The target was a NUDIX hydrolase from Cyanophyceae.

Target sequence: MKEQSHWHTLERFIEIHTPWLTFIGEKLEDERQQILEYWRVEKADSLIIITIQNNQLILPNLSYRPGVKEVTLDFAGGRVTQGLSLHANAYEILHRELGLLHSDILTLTPLNHIGWAINSSFSNQKLYGFVAEISPHTIIRDQWLGRTYPNHSEGINQLLKDLTCLQCRTVLWEWLALEVRKP

Starting minibinder sequence: GKLEFDPNDPEQVKKGVDRVQELIFGQEGKTSDPEFAANLPKHYEEARQKLKEEGYSEEAVDQMFKKFDEAMA

Structure prediction before any mutation:
Amino acid sequence: MKEQSHWHTLERFIEIHTPWLTFIGEKLEDERQQILEYWRVEKADSLIIITIQNNQLILPNLSYRPGVKEVTLDFAGGRVTQGLSLHANAYEILHRELGLLHSDILTLTPLNHIGWAINSSFSNQKLYGFVAEISPHTIIRDQWLGRTYPNHSEGINQLLKDLTCLQCRTVLWEWLALEVRKP
Amino acid sequence: GKLEFDPNDPEQVKKGVDRVQELIFGQEGKTSDPEFAANLPKHYEEARQKLKEEGYSEEAVDQMFKKFDEAMA
């Protein structure tokens, strides 16, 4: 009898490709040779950027999210586009959501180098986090500016109450943990 | 005359990178997100042509794109 750590695909009885995701229904054989029906998606990775200017956390306009049927507050973020580096993706997102050009951004620092699995039992999607420090001389016009939070305990606590997206909360907590470790 | 680009002048590099970024990332219809990656070569070519129309030489455009690629790495 063979025992393997990876499960084997016996059949993909559903495989629907869309521009945004591939939906898969498949029969798998586990390491005990038990057969199970499994449903999952493959989709582009996600990138979330904490943006800081003048010791304020800067968030873009709130957006309606059809998945939860609510308008939510989120950090600047978006899909990882194939053919662009992660840094280039971050610059594209900051341009698209906050109107920022490369010269407006003093530093763009990754929070992780290995993508974090968002929901490993359901999708292959990974999360990448960045911190962007914006020039104090840059004026972010009102059309781009959703909300700001001061970078202190009370401001961060209020932001945590306002953020309902797990990806955003994870990126914020990672950043906070790294700030505690700095010398 | 033609516009010049000095890749050793930090202010010209800063403005050049910003301009290339604006031309590539500011493309109309760009947020058909699944197709943006497939259209990158087209976006790059359009940006190069726009810079030439603005008065930059081929050599200047090459240097501007070299600096842009370095900035995005």

All structures and effects on binding described here were computed rather than measured.

## Trial 1: F25L

The starting design served as the first reference. Its F25, in helix 1, lay against Y91, E92 and H95 on a target helix and was replaced with leucine. The mutation was predicted to diminish binding greatly, and no reliable placement of the variant on the target emerged. Leucine is hydrophobic but smaller and without a flat ring, so this surface may need the reach and broad face of an aromatic side chain. F25 was retained.

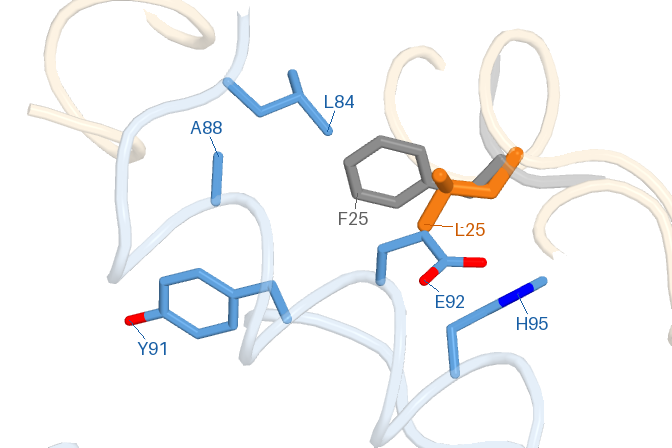
F25L laid onto the reference pose near target L84, A88, Y91, E92 and H95, with the old side chain in gray, the new one in orange and target residues in blue. Only one of the repeated predictions is pictured each time, with dashes for its possible hydrogen bonds; a bond that most other predictions lack is treated as absent in the text.

## Trial 2: M72Y

M72, in binder helix 3, packed against target A88, Y91 and H102, while its backbone hydrogen-bonded to target S85. Tyrosine here was predicted to diminish binding sharply. The complex could not be modelled with confidence, leaving any new contacts unknown. A rigid, bulky ring may have been unable to fit a space to which the flexible methionine could adapt. The reference was unchanged.

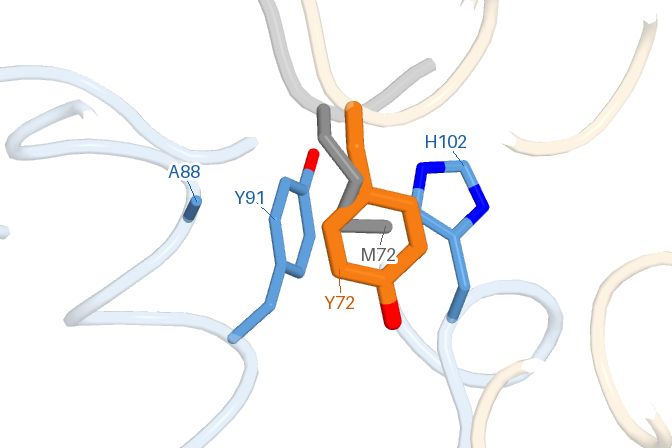
M72Y with target A88, Y91 and H102.

## Trial 3: L40D

L40D put a short, acidic side chain in binder helix 2, where leucine had rested on target loop residues G83 and L84. Predicted binding stayed about the same. D40 made no persistent contact with the target, but binder N39 now touched target G83, and binder D33 gained a hydrogen bond involving the backbone with target R79. The leucine contact may have been dispensable, or these gains may have offset its loss. The mutation was not carried forward.

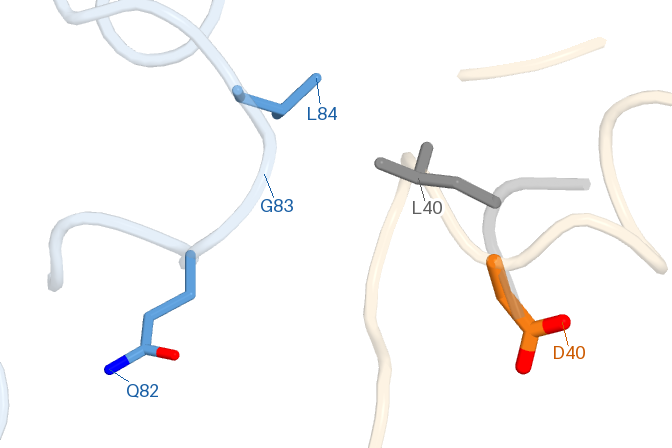
L40D with target Q82, G83 and L84.

## Trial 4: Q21L

Q21, in binder helix 1, packed against target L101 and hydrogen-bonded to the backbone of target H102. Exchanging it for leucine was predicted to diminish binding severely, and the variant had no dependable docked structure. Leucine cannot form that hydrogen bond, and its shorter, branched side chain may have been the wrong shape to compensate through packing. The mutation was discarded.

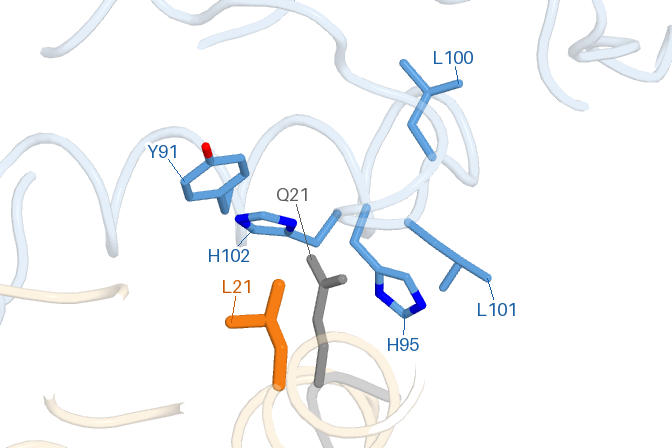
Q21L with target Y91, H95, L100, L101 and H102.

## Trial 5: Q21M

The same binder glutamine, with its contact to target L101 and hydrogen bond to the target H102 backbone, was next replaced with methionine. This was predicted to boost binding. M21 gave up the hydrogen bond but packed against target Y91 and H95 as well as L101 and H102.

The hydrogen bond was therefore not essential, and the contrast with leucine suggested that hydrophobicity alone was not enough. Methionine is long and unbranched, like glutamine, which probably let it reach among the target's aromatic rings. The Q21M design became the reference.

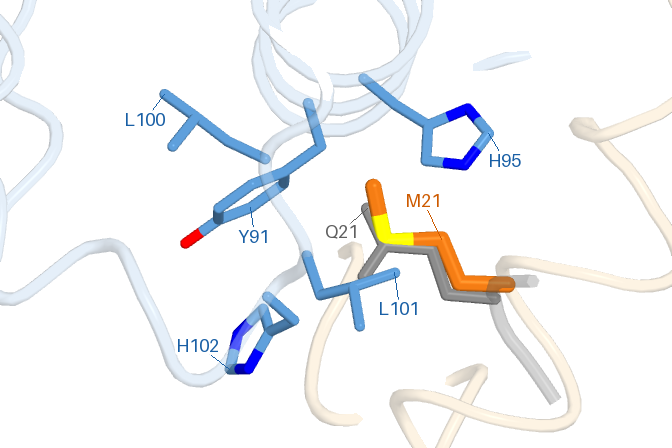
Q21M with target Y91, H95, L100, L101 and H102.

## Trial 6: D18E

D18, in binder helix 1, touched target L101 and S103 and hydrogen-bonded to the backbone of H102 and S103 and to the S103 side chain. D18E kept the charge while adding a methylene group. A large drop in binding was predicted, with no well-defined binding mode. Aspartate is well suited to accepting hydrogen bonds from neighbouring backbone amides, and the extra length probably moved the carboxylate out of register with them. D18 was kept.

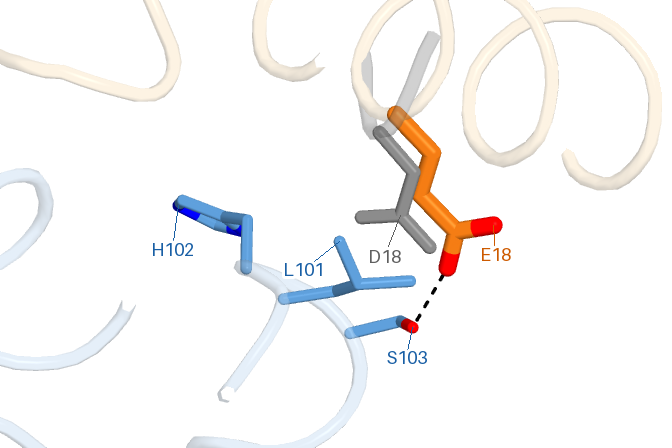
D18E with target L101, H102 and S103.

## Trial 7: E22Q

E22, in binder helix 1, lay against target L101. Its neutral counterpart, glutamine, was predicted to diminish binding greatly, and the variant's position on the target was uncertain. The contacts did not explain this, since glutamine is nearly the same size and E22 had no salt bridge with the target. The charge may have mattered indirectly, for example by stabilizing the binder helix. The reference stood.

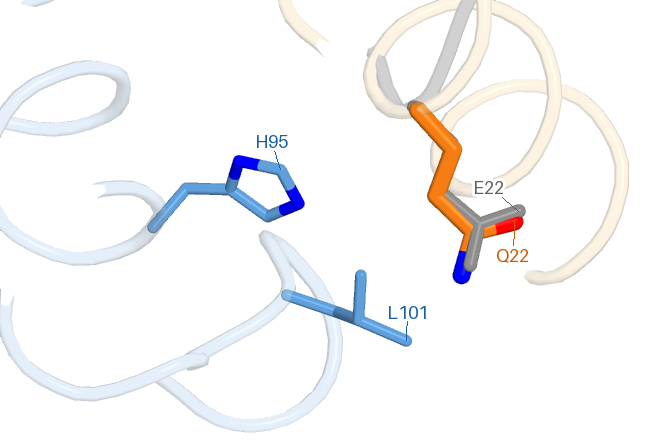
E22Q with target H95 and L101.

## Trial 8: F36L

In the reference, F36 of binder helix 2 packed against target loop residue T81. Substituting leucine was predicted to diminish binding markedly, and no credible complex was obtained. So limited a contact hardly accounted for an effect of this size. The ring may also have supported the binder's own fold, holding helix 2 in position against the target. F36 remained in place.

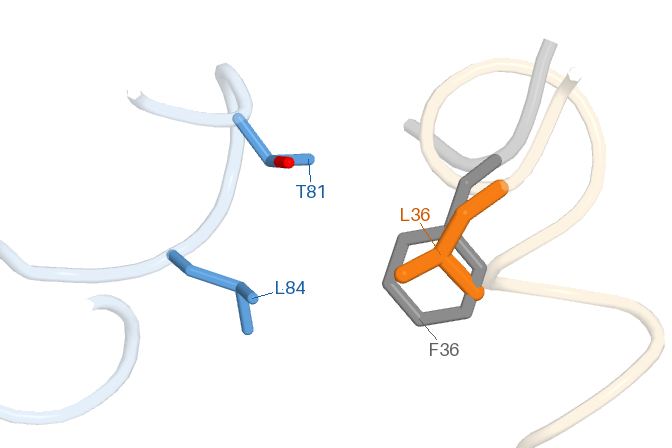
F36L laid onto the reference pose near target T81 and L84.

## Trial 9: L40E

Binder L40, which contacted target G83 and L84, was changed to glutamate. The mutation was predicted to leave binding essentially unaltered. E40 only grazed G83, while binder F36 gained a contact with target L84 and binder F25 one with target Y91. As both acidic replacements were tolerated, the leucine's packing seemed to be either minor or readily made up for by other residues. L40E was not adopted.

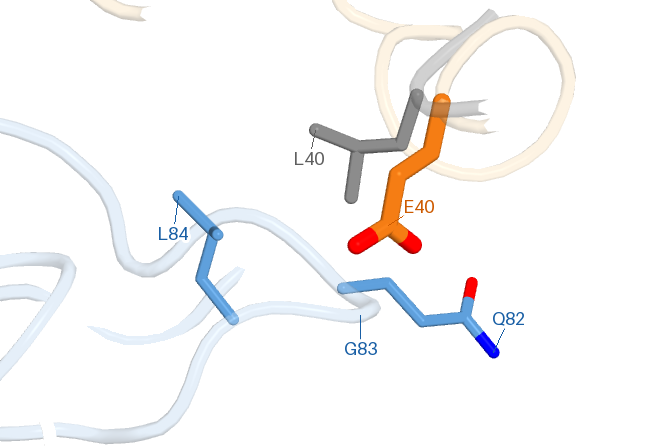
L40E with target Q82, G83 and L84.

## Trial 10: D18H

D18H placed an imidazole ring where the binder aspartate had touched target L101 and hydrogen-bonded to target H102 and S103. Binding was predicted to be greatly diminished, and the variant could not be docked reliably. Histidine is bulkier, lacks the negative charge and cannot reproduce the hydrogen-bonding geometry of a carboxylate. Together with D18E, this suggested that the site needs a short side chain with precisely placed acceptors. The reference kept D18.

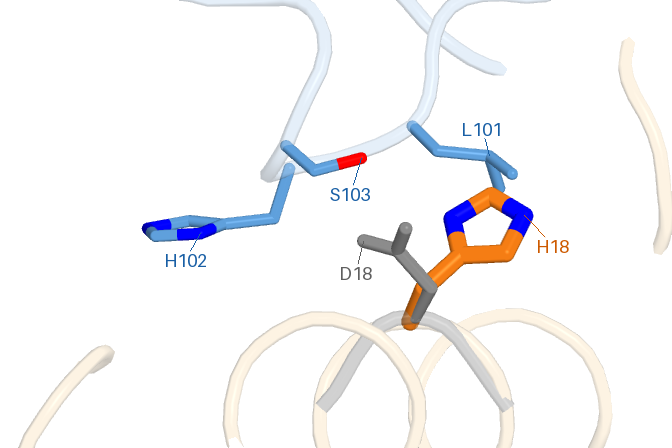
D18H laid onto the reference pose near target L101, H102 and S103.

## Trial 11: E46D

E46, in binder helix 2, had no lasting contact with the target and was shortened to aspartate. No appreciable change in binding was predicted. D46 also stayed clear of the target. Elsewhere, binder Q27 came to rest against target H95 and W144, and binder T31 hydrogen-bonded to target R96, but these additions brought no evident benefit. A conservative exchange away from the interface probably mattered little, and it was not kept.

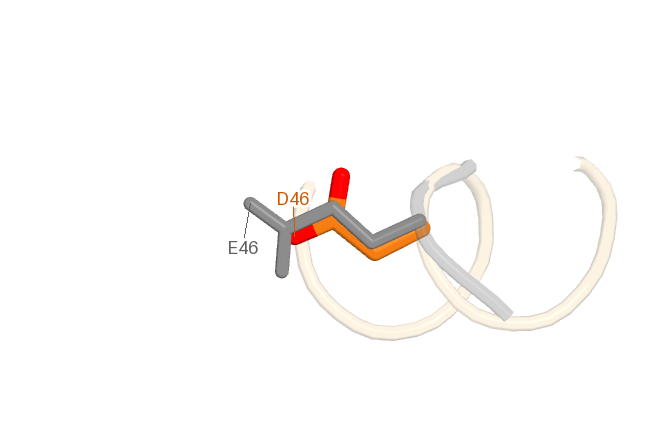
E46D, with no target residue close enough to be drawn.

## Trial 12: E22A

The side chain of binder E22, which touched target L101, was cut back to alanine. This was predicted to diminish binding steeply, leaving no trustworthy model of the complex. Lost packing on L101 could have contributed, but would not explain the similar result with glutamine. Both replacements removed the carboxylate, which pointed to a role for the charge, although the contacts did not reveal one. E22 was retained.

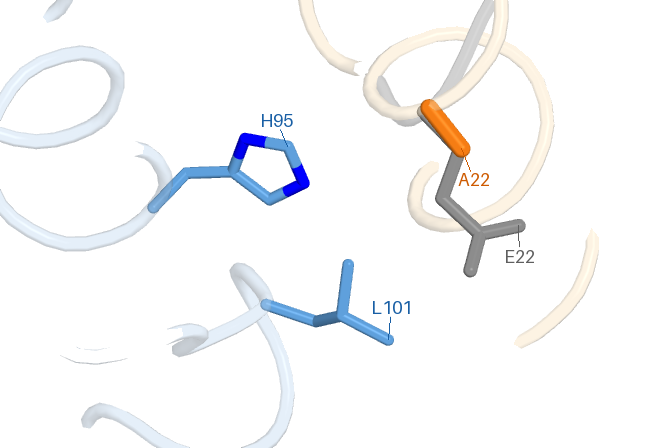
E22A laid onto the reference pose near target H95 and L101.

## Trial 13: M72A

M72A removed most of the binder side chain that packed against target A88, Y91 and H102, beside the backbone hydrogen bond to target S85. The mutation was predicted to diminish binding. A72 kept the bond to S85, still touched A88 and added a backbone-to-backbone hydrogen bond with it, but no longer reached Y91 or H102. Binder E22 also lost its contact with target L101.

The added hydrogen bond apparently did not make up for the lost packing. With alanine seemingly too small and tyrosine too bulky or rigid, methionine was the best fit tried and stayed in the reference.

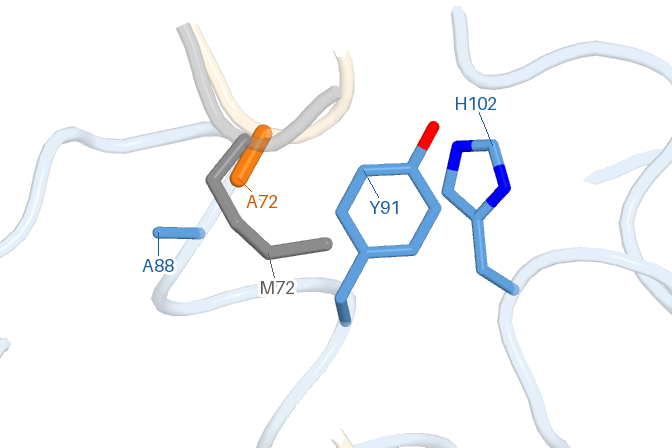
M72A with target A88, Y91 and H102.

## Trial 14: A37E

A37, in binder helix 2, touched target loop residue Q82 and was replaced with glutamate. The substitution was predicted to boost binding. E37 packed against both T81 and Q82 of the target and hydrogen-bonded to the Q82 backbone. Binder K14 and F25 also regained contacts with target S103 and Y91, respectively.

The longer side chain probably helped by reaching a loop backbone group with which alanine's methyl could not bond, and the nearby positive charge of target R79 may have favored an acid. The design carrying Q21M/A37E became the reference.

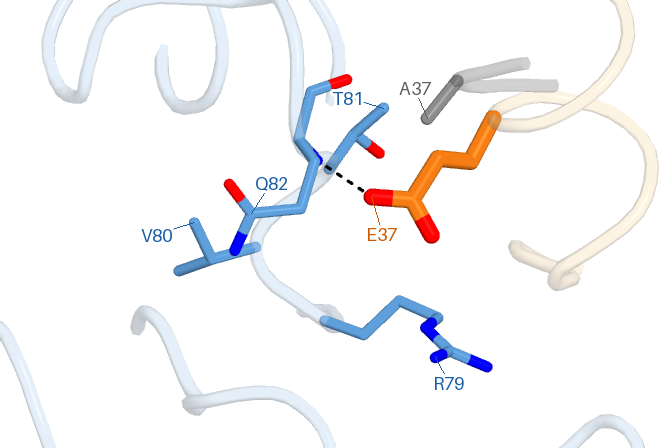
A37E with target R79, V80, T81 and Q82.

## Trial 15: E28R

E28, in the binder loop after helix 1, made no consistent contact with the target. Reversing its charge with arginine was predicted to boost binding. R28 formed a salt bridge with target E92, hydrogen-bonded to target T81 and packed against target E92 and R96. In addition, binder F25 gained a contact with target A88, and binder D33 with target W20 and R79.

Glutamate may have been repelled by E92, whereas arginine could pair with it and also reach the T81 loop. These gains apparently outweighed any cost of lying near the similarly charged R96. E28R joined Q21M/A37E in the reference.

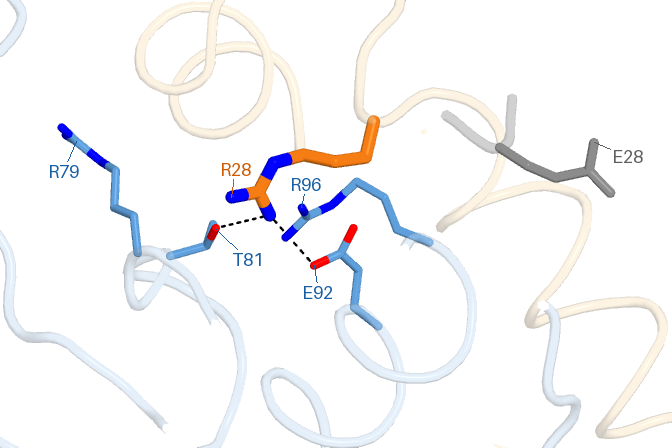
E28R with target R79, T81, E92 and R96, the previous binder laid onto the new pose.

## Trial 16: P41A

P41, in binder helix 2, had no sustained contact with the target. Changing it to alanine was predicted to diminish binding. A41 did not engage the target either, but binder F25 lost its contact with target A88, and binder R28 its hydrogen bond to target T81. The effect was presumably indirect: proline restricts the backbone and can bend a helix, and that shape may have helped position the interface residues. P41 was kept.

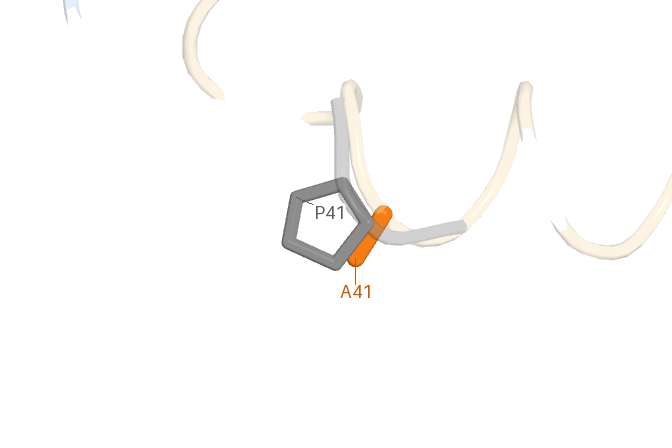
P41A, with no target residue close enough to be drawn.

## Trial 17: D69N

D69, in binder helix 3, formed no stable contact with the target and was changed to asparagine. Predicted binding was much as before. N69 likewise stayed off the target, so the charge at this position was probably unimportant to the interface. The mutation was not carried forward.

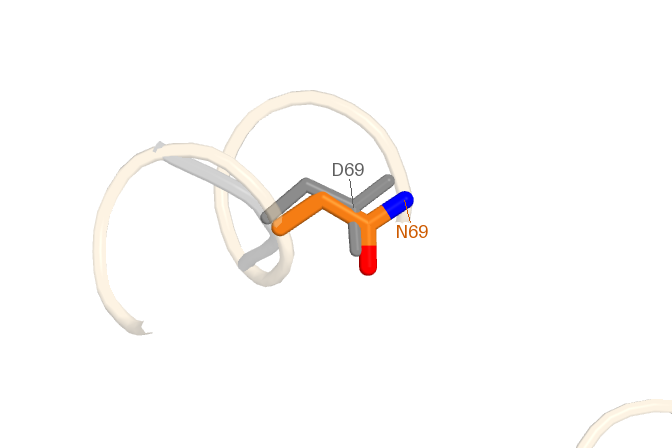
D69N, with no target residue close enough to be drawn.

## Final design

The best design was that of trial 15, which carried Q21M/E28R/A37E. It was predicted to bind far better than the starting design, and its interface was modelled with confidence. In this model, binder E37 also formed a salt bridge with target R79.

Final minibinder sequence: GKLEFDPNDPEQVKKGVDRVMELIFGQRGKTSDPEFEANLPKHYEEARQKLKEEGYSEEAVDQMFKKFDEAMA

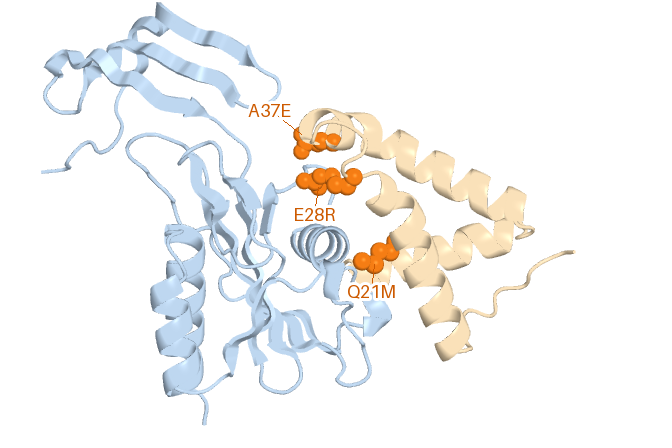
The final complex, with the target in pale blue, the binder in pale orange and the side chains that differ from the starting design as orange spheres.

## What the predictions favored

The predictions favored a binder that covered target A88, Y91, E92, H95, L101 and H102 with well-fitted nonpolar side chains: an aromatic ring at binder position 25 and long, flexible methionines at 21 and 72. Polar residues anchored the edges of this patch. These were a short aspartate at 18 for target H102 and S103, an arginine at 28 for target E92 and T81, and a glutamate at 37 for target R79 and the Q82 backbone. Binder E22, F36 and P41 were also worth preserving, although their direct contacts did not explain why.

The changes to avoid, by the same predictions, were leucine at binder positions 21, 25 or 36, a much smaller or bulkier residue at 72, a larger residue at 18, loss of the acid at 22 and removal of the proline at 41. Position 40 tolerated acidic side chains, and positions 46 and 69 tolerated conservative exchanges, none with a clear gain in predicted binding.